Scientist: The target is a lipocalin-like domain-containing protein: MTSLSASGATTTVTSGTWKITLYDDSGNNETSDYTSYSFKFEDDGTLKATSGGTTHLGTWSISDDDDSPEDIDLNIFFAAPEKLEELTDDWDILEYTSSQIRLRDVSGGSGETDLLTFELI

The starting nanobody, numbered sequentially, is: QVQLQESGGGLVQSGGSLRLSCAASRNDQQLKSAGWYRQAPGNQRELVASIPLYATALYVDSVKGRFTISRDIAENTVYLQMNSLNPEDTAVYYCKGYSKRGKRADVYWGKGTQVTVSS

Here is the predicted structure of the unmutated complex.
């Protein structure tokens, strides 16, 4: 029985370098678009996505929800390129382990569900 | 179709300040992220600053400490406060908005507003 916490999630995401092993965009599995990227969540809130010799900068943060204290979000932002921009969201953390982070987002209005999973490299 | 409406550009002397505003034409359309880009003559359009709903704003190094991006979520408006302007900041400044509904992503651009910084 391990409860989610903002500090635990922060320790987990900053512990190493991650790859995307699932991106399901409203029922469309787009994981193959991300197989070349590695992700590093830096302590200062910088998020680096590296593919080949190129690094794209974004930001990240972890927040908790006062109304639902077990709802911990991993907030991800990239301004470019388009495929990284698509990852921009306040992702609900479903679970994390030392090697896996499972995320979900439910779109407002439509109710559609996106899934995003990182695994430690 | 949603239009982004920019305002606040103009001519300013070096060291001066300007505040750009960008509002969506419909207040009921919420952008997942919004930002400012600029294009000087002969150059590619480049990111200046961008801000999502949920995370920290992103700035290019050349404007850090001088420019501040912010949003008024209720008014669906994004602002760029530009301080300590220098002639290298002269450009057309474009607002960009990004939204996504299910599998469809929509990118919106404003028409641009000229910022001219005189020496």
């Amino acid at each position: 029985m391990t409860s989610l916490s903002a500090s635990g999630a922060t320790t987990t995401v900053t512990s190493g370098t991650w790859k995307i092993t699932l991106y399901d965009d409203s029922g469309n599995n787009e994981t193959s678009d991300y197989t070349s990227y590695s992700f590093k969540f830096e302590d200062d809130g910088t998020l680096k996505a590296t593919s080949g010799g190129t690094t794209h900068l974004g930001t990240w943060s972890i927040s908790d929800d006062d109304d639902s204290p077990e709802d911990i979000d991993l907030n991800i932002f990239f301004a470019a390129p388009e495929k990284l921009e698509e990852l921009t969201d306040d992702w609900d953390i479903l679970e994390y382990t030392s090697s896996q982070i499972r995320l979900r987002d439910v779109s407002g209005g439509s109710g559609e569900t996106d899934l995003l999973t990182f695994e430690l490299i | 179709q949603v239009q982004l409406q920019e305002s606040g550009g103009g001519l300013v002397q070096s060291g001066g300040s300007l505040r750009l505003s960008c509002a969506a034409s419909r207040n009921d359309q919420q952008l997942k992220s919004a930002g400012w880009y600029r294009q000087a003559p002969g150059n590619q359009r480049e990111l200046v600053a961008s801000i999502p709903l949920y995370a920290t704003a992103l700035y290019v190094d050349s404007v850090k400490g001088r420019f501040t991006i912010s949003r008024d979520i209720a008014e669906n408006t994004v602002y760029l406060q530009m301080n300590s302007l220098n002639p290298e900041d002269t450009a057309v400044y474009y607002c960009k908005g990004y939204s996504k509904r299910g599998k469809r992503a929509d990118v919106y651009w404003g028409k641009g507003t000229q910022v001219t910084v005189s020496s």

Colleague: All structures and outcomes here are computational predictions, unconfirmed by experiment.

Scientist: The binder's CDR2 Ser50 rests against target Phe77. Does Ser50 to Leu bind more tightly or more loosely?

Colleague: Far more loosely, by prediction. No reliable pose emerges, perhaps because leucine is too bulky here.

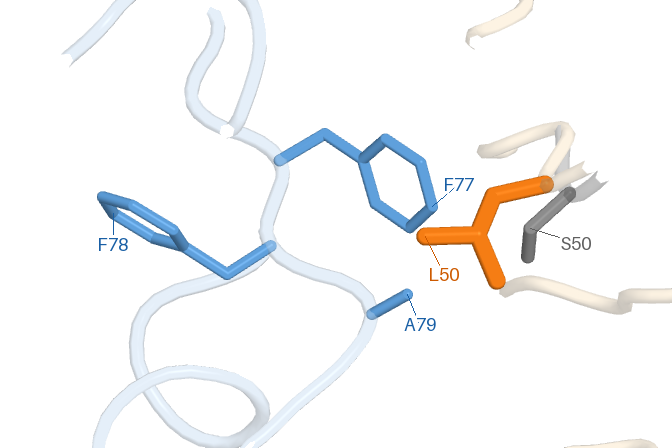
Ser50 to Leu, overlaid on the earlier pose near target Phe77 and Ala79, with the old side chain gray, the new orange and target residues blue. These views use one predicted model apiece and draw its polar contacts as dashes; the discussion ignores those that don't recur across predictions.

Scientist: In CDR3, Lys103 grazes target Asp25, Ser26, Asn28 and Glu112, while Ala105 has no stable contact. Evaluate Lys103 to Gly with Ala105 to His.

Colleague: This mutant probably outperforms the start and becomes the baseline. Gly103's backbone hydrogen-bonds to target Ser26, and His105 bonds to target Asp25 and packs against Glu86. Binder Lys100 moves its salt bridge from target Asp25 to Asp89 and bonds to Glu86's backbone. Either mutation could be responsible.

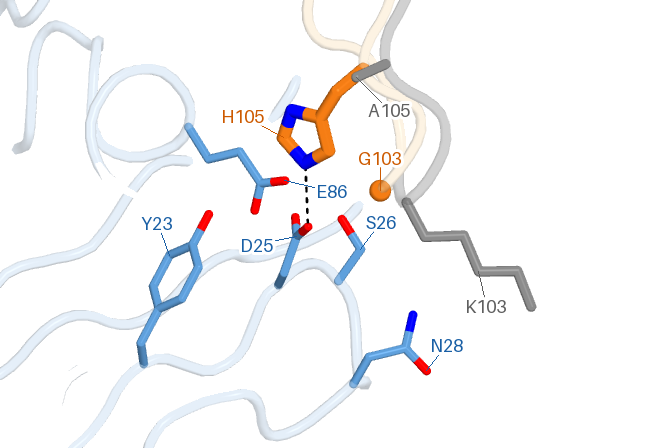
Lys103 to Gly and Ala105 to His, near target Asp25, Ser26 and Glu86.

Scientist: CDR2 Ala57 only brushes target Thr59. With Ala57 to Tyr, do we lose affinity?

Colleague: Yes, predicted affinity falls. Tyrosine makes the same faint contact, which leaves the loss unexplained.

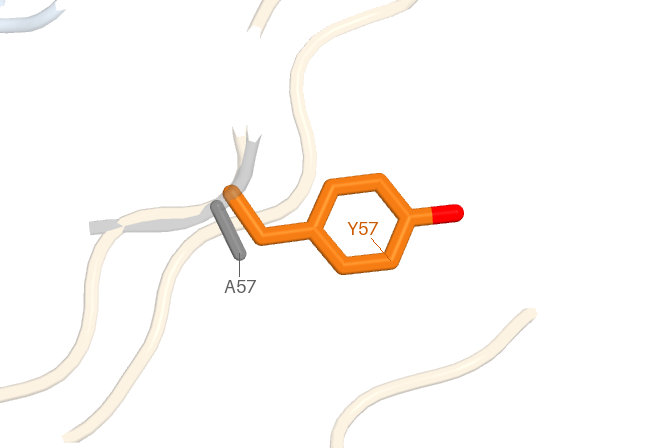
Ala57 to Tyr, with no target residue close enough to draw.

Scientist: Binder Lys100 holds target Glu86 and Asp89, and Gly103 holds target Ser26. Lys100 to Tyr with Gly103 to Asp would impair recognition. True?

Colleague: True, predicted recognition suffers greatly, with no dependable pose. Removing a positive charge and adding a negative one may suit this acidic surface poorly, but neither mutation can be singled out.

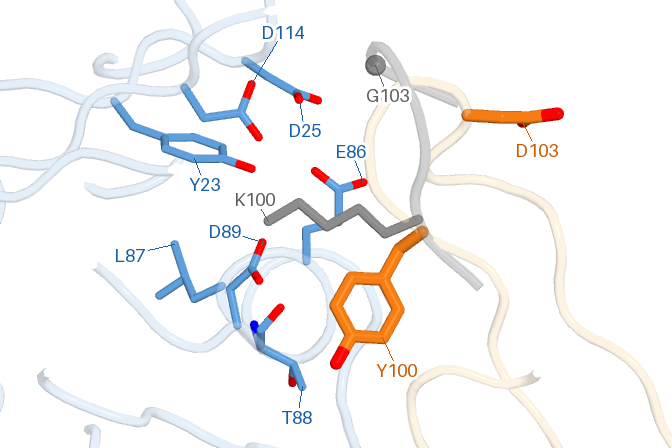
Lys100 to Tyr and Gly103 to Asp, overlaid on the earlier pose near target Asp25, Glu86 and Asp89.

Scientist: CDR3 Lys96 forms a salt bridge with target Glu85 and bonds to Ala79's backbone. Is Lys96 to Gln beneficial?

Colleague: No, it is predicted to be severely detrimental. Glutamine hydrogen-bonds to Glu85, and binder Leu58 gains contact with target Leu57, but the salt bridge and backbone bond disappear. The charge likely matters.

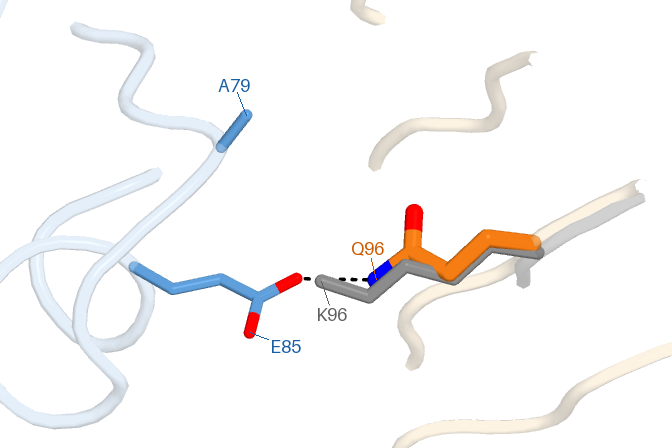
Lys96 to Gln, near target Ala79 and Glu85.

Scientist: CDR2 Tyr54 lies against target Asn75, Asp89 and Asp90, bonding to Asp89's backbone. Does Tyr54 to Arg tighten or loosen binding?

Colleague: Neither; modelled binding is similar, so tyrosine stays. Arginine pairs with target Asp73, bonds to Ser61 and Ser63, and still touches Asn75. The new partners may simply offset those lost.

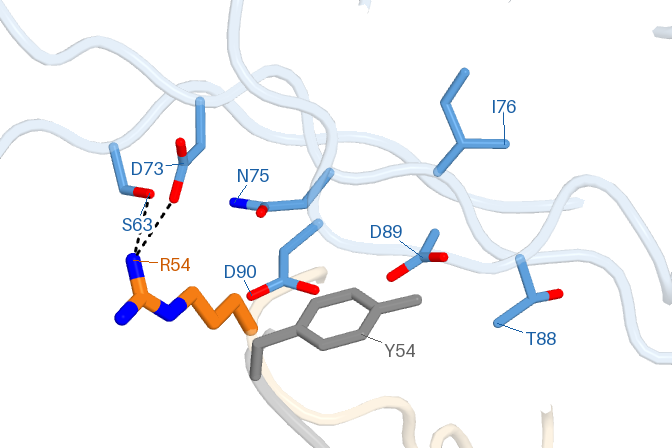
Tyr54 to Arg, near target Ser63, Asp73, Asn75 and Asp89.

Scientist: CDR3 Val107 scarcely reaches target Glu85. How does Val107 to His compare?

Colleague: It probably beats the baseline and is kept. Histidine packs against target Glu82 and Glu85 and hydrogen-bonds to Glu85 and Glu86, so a polar ring seems to suit this acidic helical patch. Binder Leu47 and Tyr98 gain contact with target Ala79 and Glu86 respectively, while binder Lys100 loses its bond to Glu86.

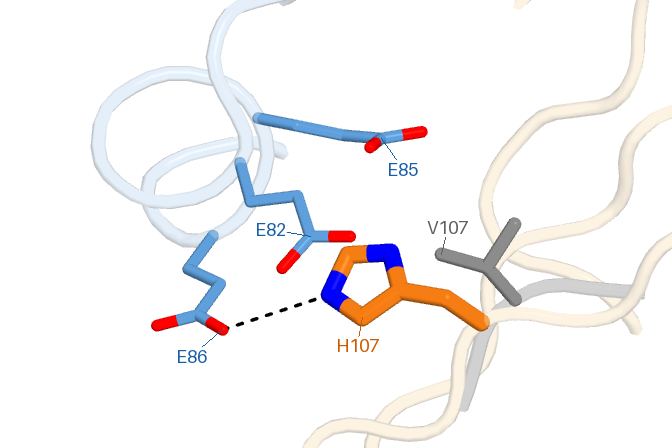
Val107 to His, near target Glu82, Glu85 and Glu86.

Scientist: CDR2 Leu58 skims target Leu57, Thr59, Phe77 and Ala79. Does Leu58 to Ile cost affinity?

Colleague: No, computed affinity holds. Isoleucine settles against target Gly58, Thr59 and Phe77, apparently too similar a hydrophobic group to matter. Leucine stays.

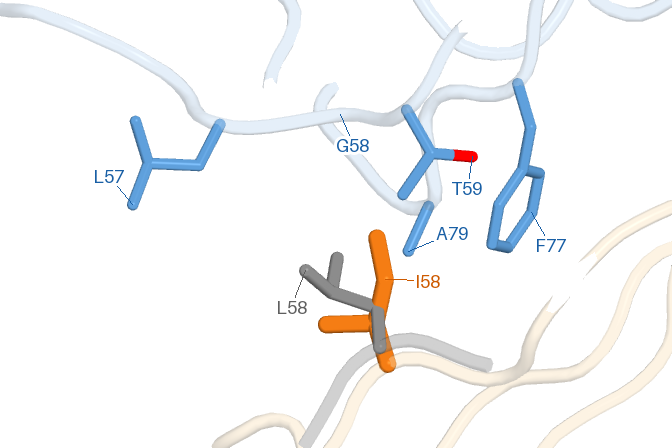
Leu58 to Ile, near target Gly58, Thr59 and Phe77.

Scientist: CDR1 Ser33 touches target Phe77. Ser33 to Val would impair recognition. True?

Colleague: Not true; predicted recognition improves, and valine joins the baseline. It contacts target Phe77, Glu85 and Thr88, plausibly filling spare room. Binder Ser50 gains target Ala79, and binder His105 bonds to target Glu30. Meanwhile, binder Lys100 returns from target Asp89 to Asp25, and binder His107 releases Glu85.

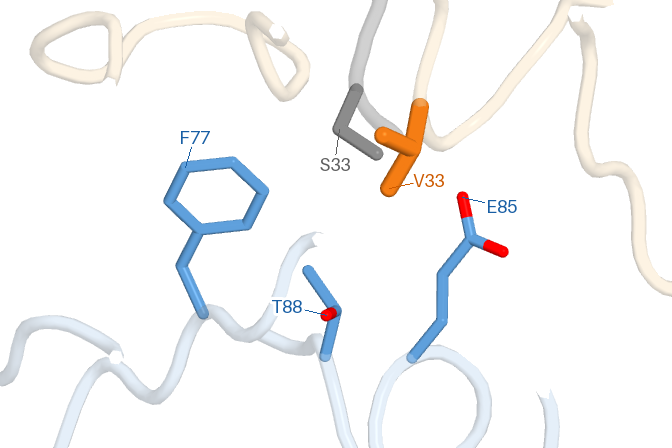
Ser33 to Val, near target Phe77, Glu85 and Thr88.

Scientist: Binder His107 now leans on target Glu82 and bonds to Glu86. Is His107 to Tyr beneficial?

Colleague: No, it is predicted to be detrimental. Tyrosine keeps both contacts and adds a bond to Glu82's backbone, but binder His105 loses target Glu30. The longer side chain may shift the loop.

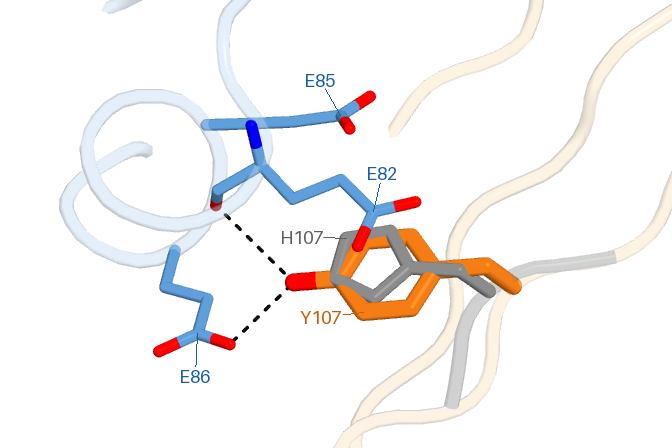
His107 to Tyr, near target Glu82, Glu85 and Glu86.

Scientist: CDR3 Gly102 hardly meets target Ser26 and Glu112. Does Gly102 to Tyr bind more tightly or more loosely?

Colleague: Neither; it is expected to bind about as well, so glycine stays. The ring lies against target Ser110 and Glu112, contacts that may be too peripheral to help.

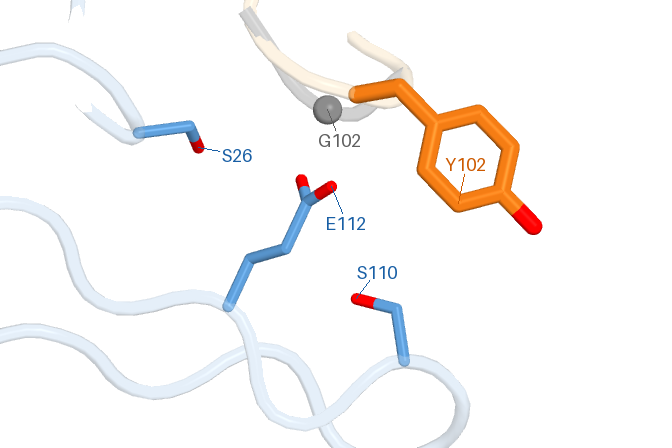
Gly102 to Tyr, near target Ser26, Ser110 and Glu112.

Scientist: Binder Ser50 now sits against target Ala79. Evaluate Ser50 to Tyr.

Colleague: It probably falls far below the baseline. Tyrosine touches target Phe77 and Ala79 and bonds to Glu85, and some neighbors gain contacts. However, binder Val33, Lys100 and His105 lose target Glu85, Asp25 and Glu30 respectively. As with leucine, bulk seems to disturb the fit.

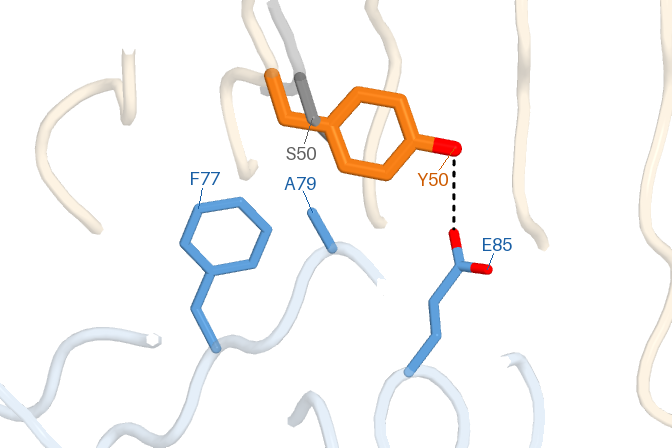
Ser50 to Tyr, near target Phe77, Ala79 and Glu85.

Scientist: Binder Leu58 now packs against target Gly58, Thr59 and Phe77. On this baseline, does Leu58 to Ile lose affinity?

Colleague: No, predicted affinity is maintained, and leucine stays. Isoleucine retains Thr59 and Phe77, which apparently suffices.

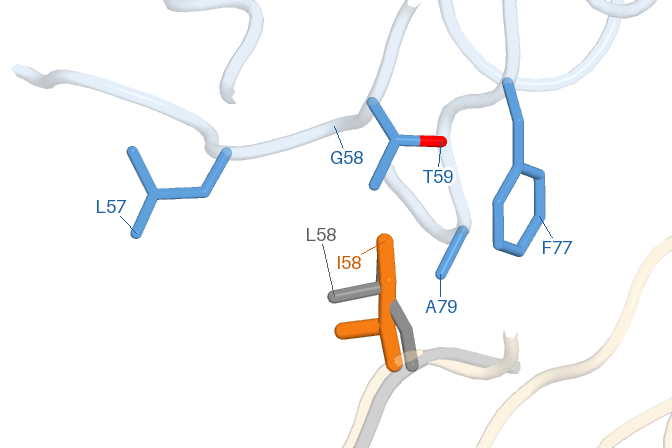
Leu58 to Ile, beside target Gly58, Thr59 and Phe77.

Scientist: From those same contacts at both binder positions, Ser50 to Trp with Leu58 to Tyr would impair recognition. True?

Colleague: True, the predicted damage is severe, and no convincing pose forms. Crowding at position 50 would fit the earlier mutants, though Tyr58 may contribute.

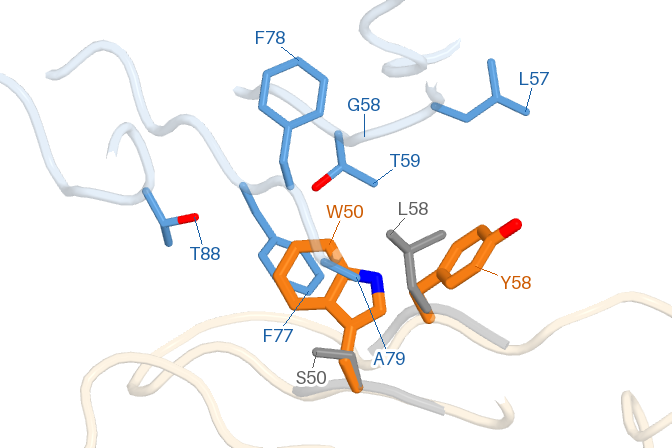
Ser50 to Trp and Leu58 to Tyr, overlaid on the earlier pose near target Thr59, Phe77 and Ala79.

Scientist: Binder Lys100 now makes salt bridges with target Asp25 and Asp114. Is Lys100 to Ser beneficial?

Colleague: No, it is predicted to be inconsequential, so lysine stays. Serine has no lasting contact. Perhaps these bridges, whose partners keep changing, barely repay the cost of displacing water.

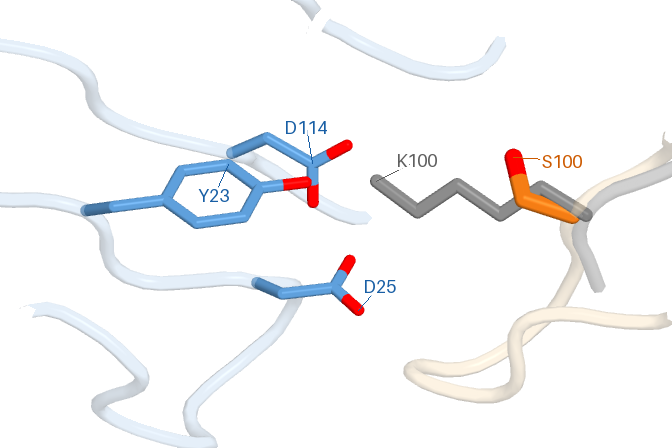
Lys100 to Ser, near target Tyr23, Asp25 and Asp114.

Scientist: CDR2 Pro52 rests on target Phe77. Does Pro52 to Asn bind more tightly or more loosely?

Colleague: More tightly, by prediction, and it becomes the baseline. Asparagine keeps Phe77, which binder Thr56 now also touches, and binder Tyr54 hydrogen-bonds to target Asp90. Removing proline's constraint may let the loop settle.

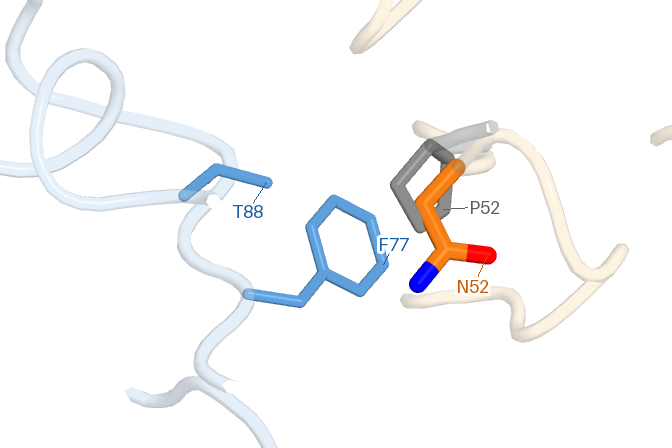
Pro52 to Asn, near target Phe77 and Thr88.

Scientist: In CDR2, Leu53 has no persistent contact, while Leu58 touches target Gly58, Thr59 and Phe77. Evaluate Leu53 to Arg with Leu58 to Ile.

Colleague: It probably matches the baseline, so neither mutation is kept. Arginine forms a salt bridge with target Asp90, and isoleucine adds target Phe78. The contacts don't explain why nothing is gained.

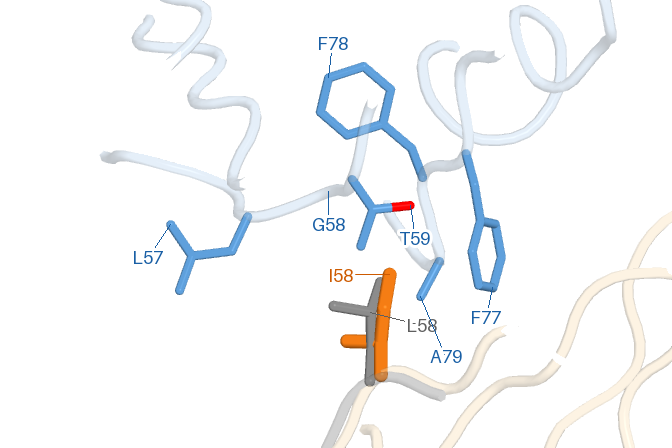
Leu58 to Ile, near target Gly58, Thr59, Phe77 and Phe78.

Scientist: Which design is best overall?

Colleague: The one combining Ser33 to Val, Pro52 to Asn, Lys103 to Gly, Ala105 to His and Val107 to His, predicted to bind far better than the start: QVQLQESGGGLVQSGGSLRLSCAASRNDQQLKVAGWYRQAPGNQRELVASINLYATALYVDSVKGRFTISRDIAENTVYLQMNSLNPEDTAVYYCKGYSKRGGRHDHYWGKGTQVTVSS

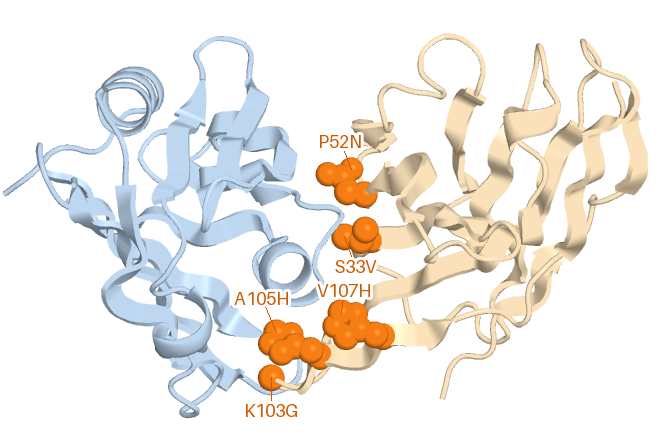
The final complex, with the target pale blue, the binder pale orange and side chains changed from the start as orange spheres.

Scientist: What does this target want from a binder?

Colleague: The predictions favor snug packing around target Phe77 from binder Val33, Asn52, Thr56 and leucine or isoleucine at 58, with a small Ser50 beside target Ala79. Against the target's acidic residues, they favor a positive Lys96 at Glu82 and Glu85, a hydrogen-bonding His107 at Glu86, and Gly103 and His105 together near Asp25. Binder Lys32, Tyr54 and Tyr98 also meet acidic residues, though arginine serves about as well at 54.

They disfavor bulk at binder position 50, losing the charge at 96, tyrosine at 57 or 107, and Tyr100 combined with Asp103. Extra contacts, even salt bridges, do not by themselves ensure better predicted binding.